Q: The target is the universal stress protein UspA-like protein from Nitrososphaera: MRKEVYSKVLVATDGSECARKALESAIKIVKASNGSLTIIHVLQIPRTVGFGKKLTPEILLFYRRDAKAFLAEQQREVELHGIKADILLREGSPAKAILNAAKAMNADLIVMGSRGLGGVKELFLGSVSNAVVHSSKISVLITK

The starting nanobody, numbered sequentially along its chain, is: EVQLVESGGGLVQAGGSLRLSCVASGITSEDFMIAWYRQPPGNERDWVATIGSYGTFYADSVKGRFTVSRDNAKNTLYLQMNSLEPEDTATYYCWDDDSDIWGQGTLVTVSS

A: All structures and binding outcomes here are computed predictions, not measurements.

Q: The first round makes D98Y and D100L in CDR3. Asp98 rests against target Arg90, and Asp100 forms a salt bridge with target Lys96. What happens?

A: Predicted affinity decreases sharply, and no reliable pose emerges. Removing acidic groups beside basic target residues may be the cause, though the substitutions cannot be separated.

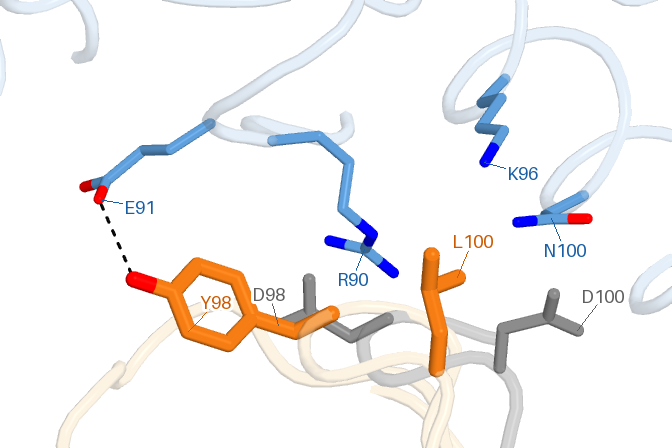
D98Y and D100L near target Arg90 and Lys96, with old side chains gray, new ones orange and target residues blue. These views use one predicted model apiece and draw its polar contacts as dashes; the text follows the consensus of the predictions, so the two can differ.

Q: What about D31S with Y54E? Asp31 in CDR1 pairs with target Lys68 and hydrogen-bonds to Leu89 and Arg90; Tyr54 in CDR2 lies against target Asp86.

A: This variant is predicted to bind far worse and cannot be placed with confidence. Serine cannot form the salt bridge, and glutamate might repel target Asp86.

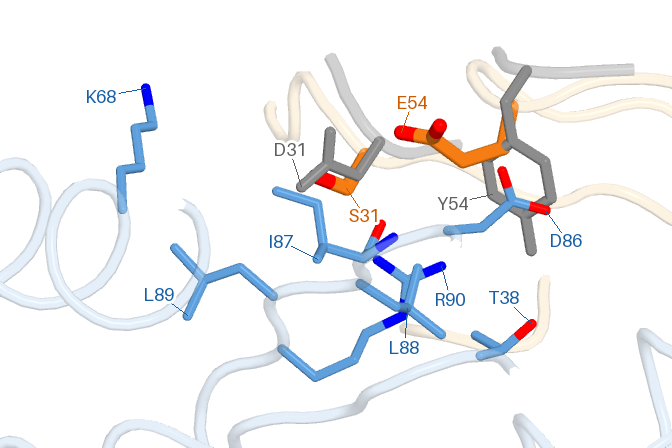
D31S and Y54E with target Lys68, Asp86 and Leu89.

Q: And S53T with Y54R? Ser53 has no stable contact, while Tyr54 leans on target Asp86.

A: Predicted affinity increases, making this the reference. Arg54 forms a salt bridge with target Asp86 and bonds to the Ile87 backbone, although binder Asp31 loses its bridge. Thr53 makes no lasting contact, so the new charge pair is the likelier explanation.

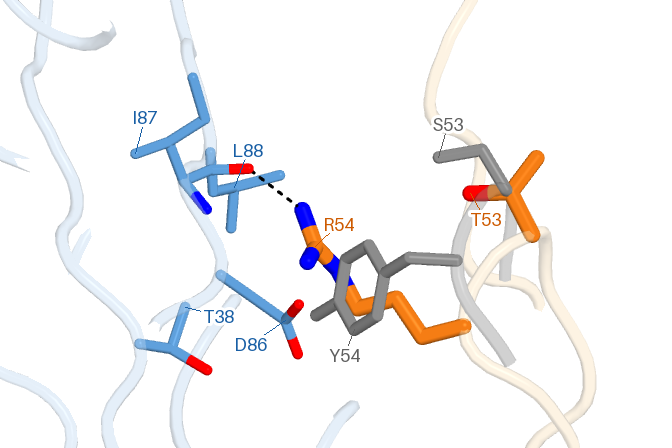
Y54R and S53T near target Asp86 and Ile87.

Q: Next come F32M in CDR1 and F57L in CDR2. Phe32 only grazes target Arg90, and Phe57 brushes target Lys8 and Ala104.

A: The pair is predicted to be strongly deleterious, with no dependable pose. Such faint contacts do not explain it; the rings may support the loops themselves.

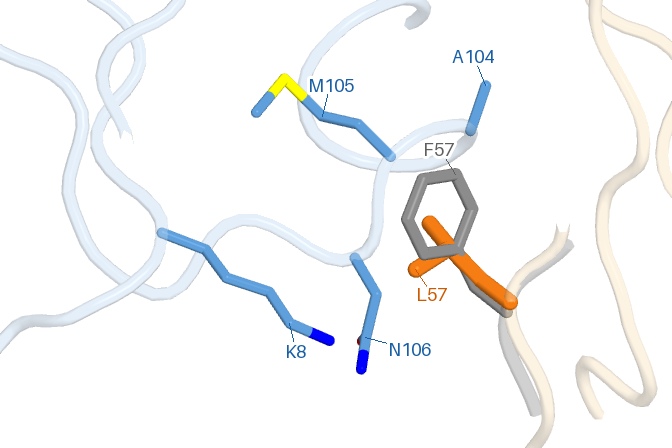
F57L near target Lys8 and Ala104.

Q: How does R54Y fare alone, replacing the arginine that engages target Asp86 and Ile87?

A: It is expected to reduce affinity. Tyrosine touches both residues but forms neither polar bond, and the return of binder Asp31's bridge does not compensate. With Thr53 unchanged, this isolates a predicted benefit of Arg54, which stays.

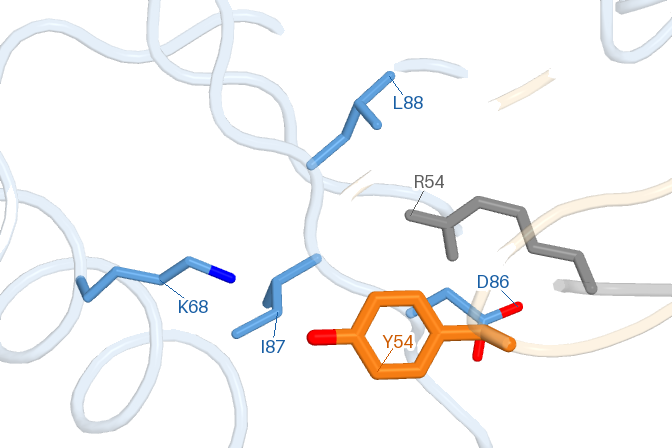
R54Y beside target Asp86 and Ile87.

Q: Now take S29N in CDR1 and G55S in CDR2. Ser29 skims target Arg90, and Gly55 has no regular partner.

A: Together they are expected to enhance affinity, and they join the reference. Asn29 hydrogen-bonds to the target Leu89 backbone and Ser55 to target Asp86. Binder Asp31 and Arg54 also gain salt bridges, to target Lys68 and Glu79 respectively. Either substitution may be helping to anchor the loops along this target strand.

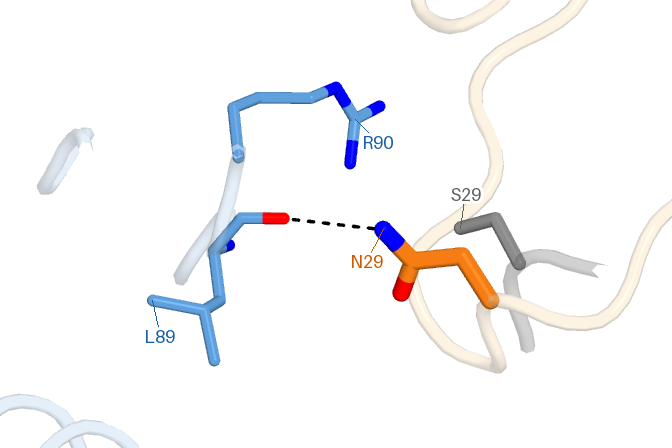
S29N near target Leu89 and Arg90.

Q: What follows from N29S with D97P? Asn29 bonds to target Leu89. Asp97 in CDR3 pairs with target Arg90, and its backbone bonds to target Asn100.

A: Predicted affinity decreases steeply, leaving no trustworthy pose. Earlier designs accommodate Ser29, so suspicion falls on proline, which lacks both the charge and a backbone NH.

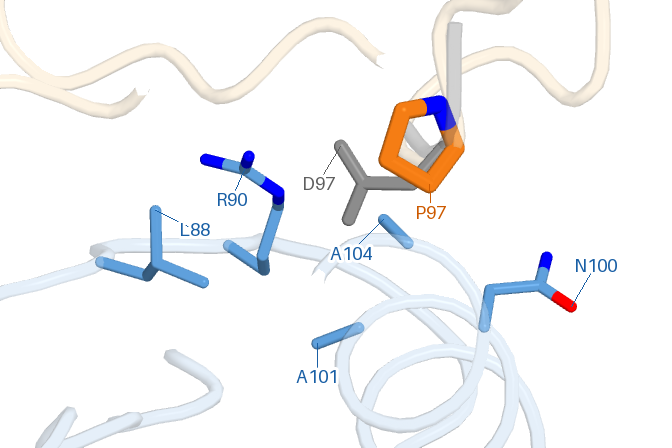
D97P among target Arg90, Asn100 and Ala104.

Q: And D97W with D98Q, where both aspartates contact target Arg90?

A: The variant is predicted to bind much worse, and its placement is uncertain. Lost negative charge could be responsible, as could tryptophan's bulk against the target helix.

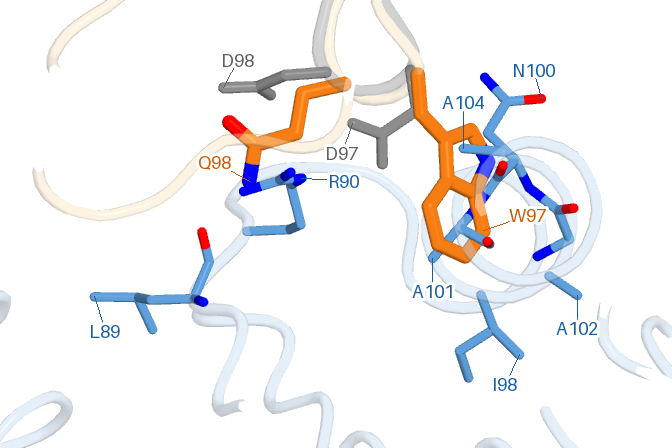
D97W and D98Q, laid onto the earlier design's pose, near target Arg90 and Asn100.

Q: G52M changes a CDR2 glycine with no consistent target contact. What is the result?

A: It is predicted to be beneficial and is carried forward. Met52 nestles against target Thr38, Asp86 and Leu88, while binder Asp31 and Arg54 give up some backbone hydrogen bonds. The flexible, nonpolar side chain probably fills space that glycine leaves empty.

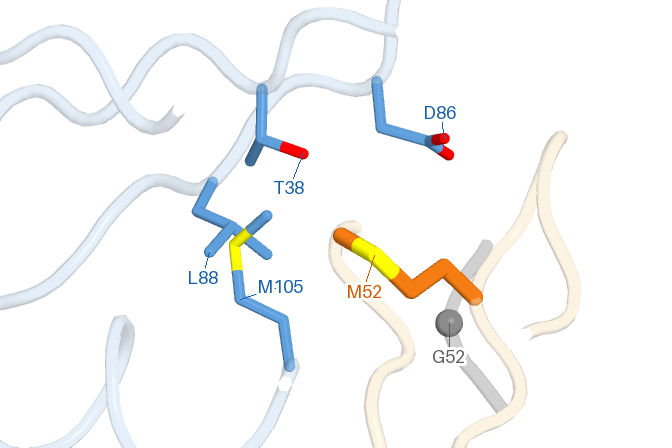
G52M with target Thr38, Asp86 and Leu88.

Q: Consider D31Q with T50V. Asp31 engages target Lys68, Leu88 and Leu89; Thr50 in CDR2 bonds to the target Ala104 backbone and touches Met105.

A: The pair is predicted to be neutral, so the reference stands. Gln31 lies against target Ile87 and Leu88, and Val50 against target Ala104 and Met105. Binder Trp47 picks up a bond to the Ala104 backbone. These contacts may offset the lost polar bonds.

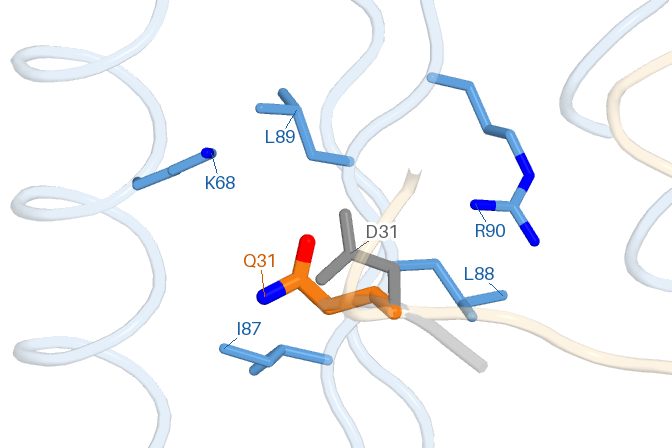
D31Q near target Lys68, Ile87 and Leu88.

Q: What about R54K? Arg54 now pairs with target Glu79 and rests on Lys84 and Asp86.

A: Predicted affinity is essentially unchanged, and arginine stays. Lysine keeps the Glu79 salt bridge and the backbone bond to Asp86, suggesting that positive charge matters more than shape here.

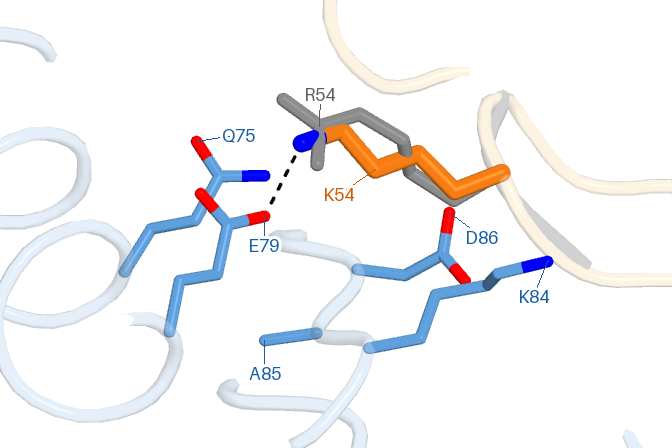
R54K with target Glu79, Lys84 and Asp86.

Q: Suppose D31E comes with T50W, altering the partners of target Lys68 and Ala104, respectively.

A: That is expected to reduce affinity greatly. The pose shifts, Glu31 pairs with target Arg90 instead, and Trp50 touches target Met105 without bonding to Ala104. Binder Tyr37 also loses its bond to target Lys103. Tryptophan may be pushing the helix away, though glutamate could contribute.

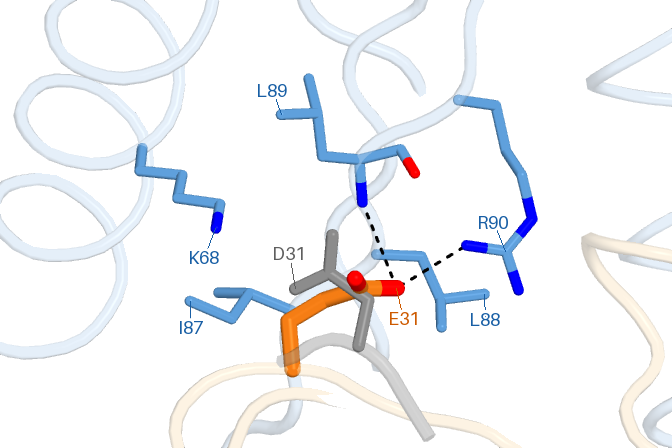
D31E near target Lys68, Leu89 and Arg90.

Q: And T50H with T53V? Thr50 bonds to target Ala104, and the Thr53 backbone to target Asp86.

A: These are predicted to be highly deleterious. His50 keeps only its contact with target Met105, and Val53 loses its hold. Since valine at 50 appears tolerable without the Ala104 bond, crowding is plausible, but the change at 53 may matter too.

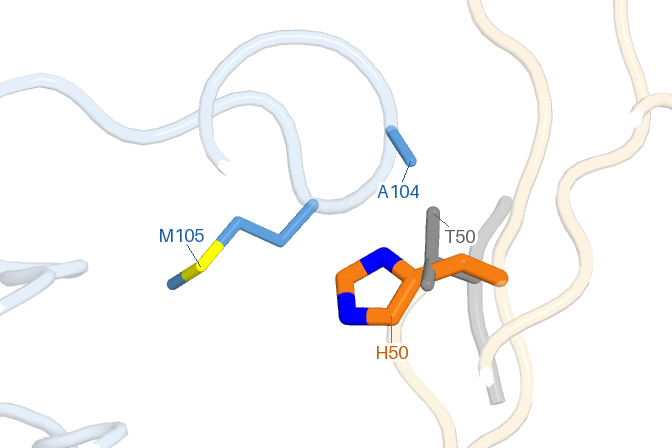
T50H beside target Ala104 and Met105.

Q: M33W alters a CDR1 residue lying against target Leu88, Ala101, Ala104 and Met105. How does it do?

A: Predicted affinity decreases substantially. Tryptophan touches the same residues, but binder Ala35, Thr50 and Met52 each lose packing. The rigid ring probably props the surfaces apart.

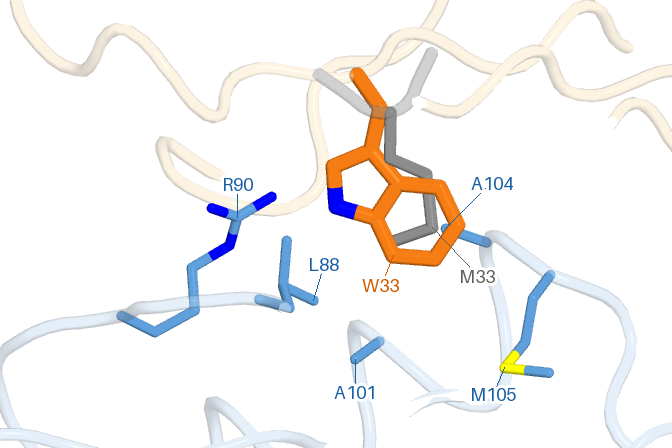
M33W among target Leu88, Ala101, Ala104 and Met105.

Q: What of F57W with D97E? Phe57 now sits against target Lys8 and Ser36, and Asp97 pairs with target Arg90.

A: This design is predicted to bind worse. Glu97 preserves the aspartate's contacts, while Trp57 trades target Ser36 for Met105, and binder Met52 and Ser55 lose contacts. The larger ring may disturb CDR2, although neither substitution is isolated.

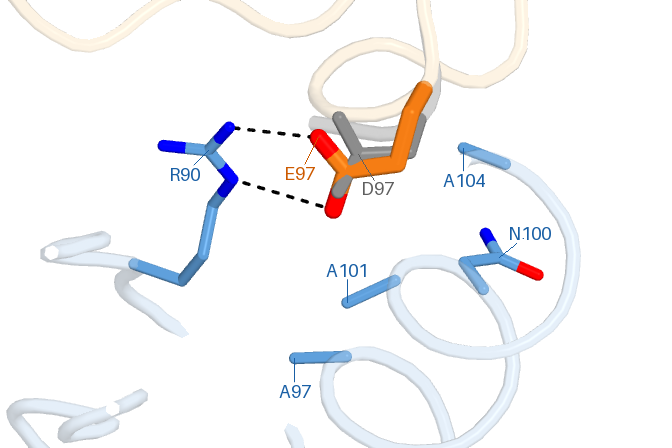
D97E with target Arg90, Asn100 and Ala104.

Q: How about E30M with T53R? Glu30 in CDR1 only just reaches target Lys68, and Thr53 bonds through its backbone to target Asp86.

A: A large loss of affinity is predicted. Met30 finds no stable partner, and Arg53 merely grazes Asp86. The lost backbone bond or weaker attraction to Lys68 might contribute, but the contacts hardly explain so large a drop.

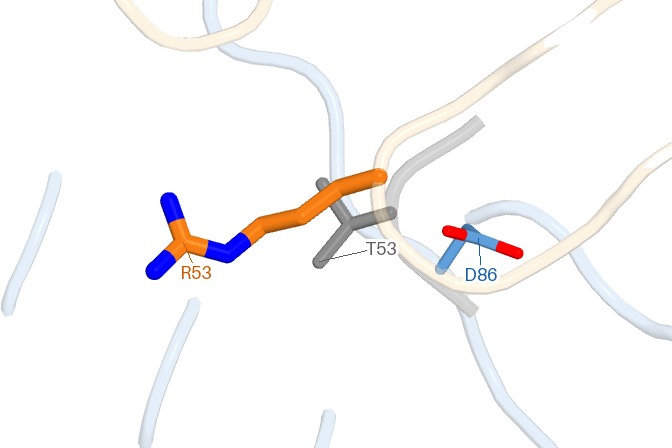
T53R near target Asp86.

Q: And S55D with D100F? Ser55 hydrogen-bonds to target Asp86, and Asp100 pairs with target Lys96.

A: The combination is expected to reduce affinity severely. Asp55 gains a salt bridge with target Lys84 but sits close to the like-charged Asp86. Phe100 touches target Asn100 and gives up the Lys96 bridge. Either electrostatic penalty could be responsible.

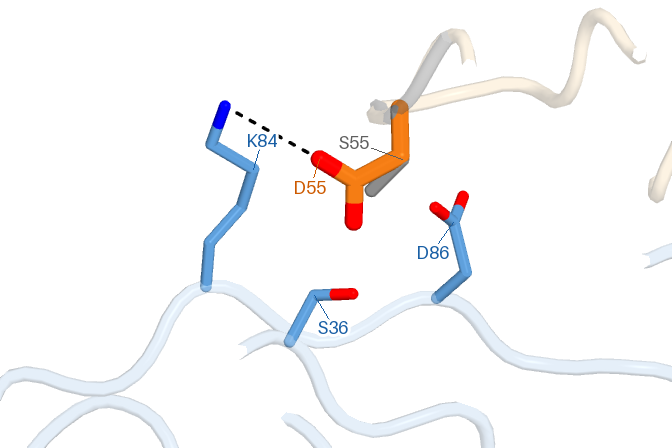
S55D with target Lys84 and Asp86.

Q: Which design is best overall?

A: The reference carrying S29N, G52M, S53T, Y54R and G55S is predicted to bind far better than the start, with a confidently modelled interface. Its sequence is: EVQLVESGGGLVQAGGSLRLSCVASGITNEDFMIAWYRQPPGNERDWVATIMTRSTFYADSVKGRFTVSRDNAKNTLYLQMNSLEPEDTATYYCWDDDSDIWGQGTLVTVSS

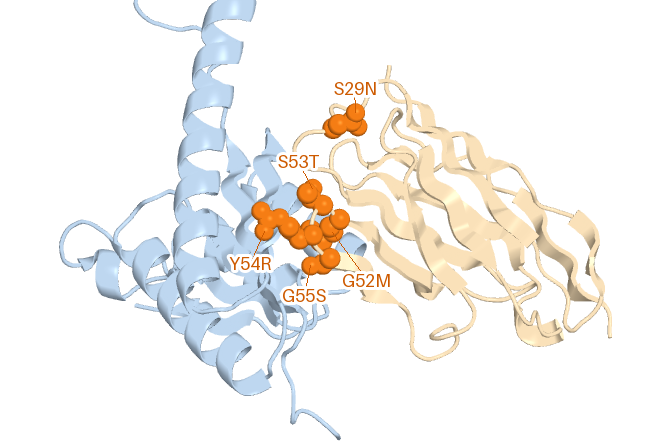
The final complex, with the target pale blue, the binder pale orange and side chains that differ from the start as orange spheres.

Q: What does this target want from a binder?

A: The predictions favor flexible nonpolar side chains, Met33 and Met52, around target Leu88, with Tyr37, Trp47 and Trp95 covering the target surface from Asn100 to Asn106. They favor arginine or lysine at binder position 54, near target Glu79 and Asp86, and small polar residues at 53 and 55 that hydrogen-bond to Asp86. Acidic residues at binder positions 97, 98 and 100 appear to suit target Arg90 and Lys96, while Asp31 pairs with target Lys68 but seems more replaceable.

They disfavor tryptophan at binder position 33. Judging less certainly from paired substitutions, they also disfavor large rings at 50, replacing Phe32 or Phe57, negative charge beside target Asp86, and removing the acidic groups of CDR3.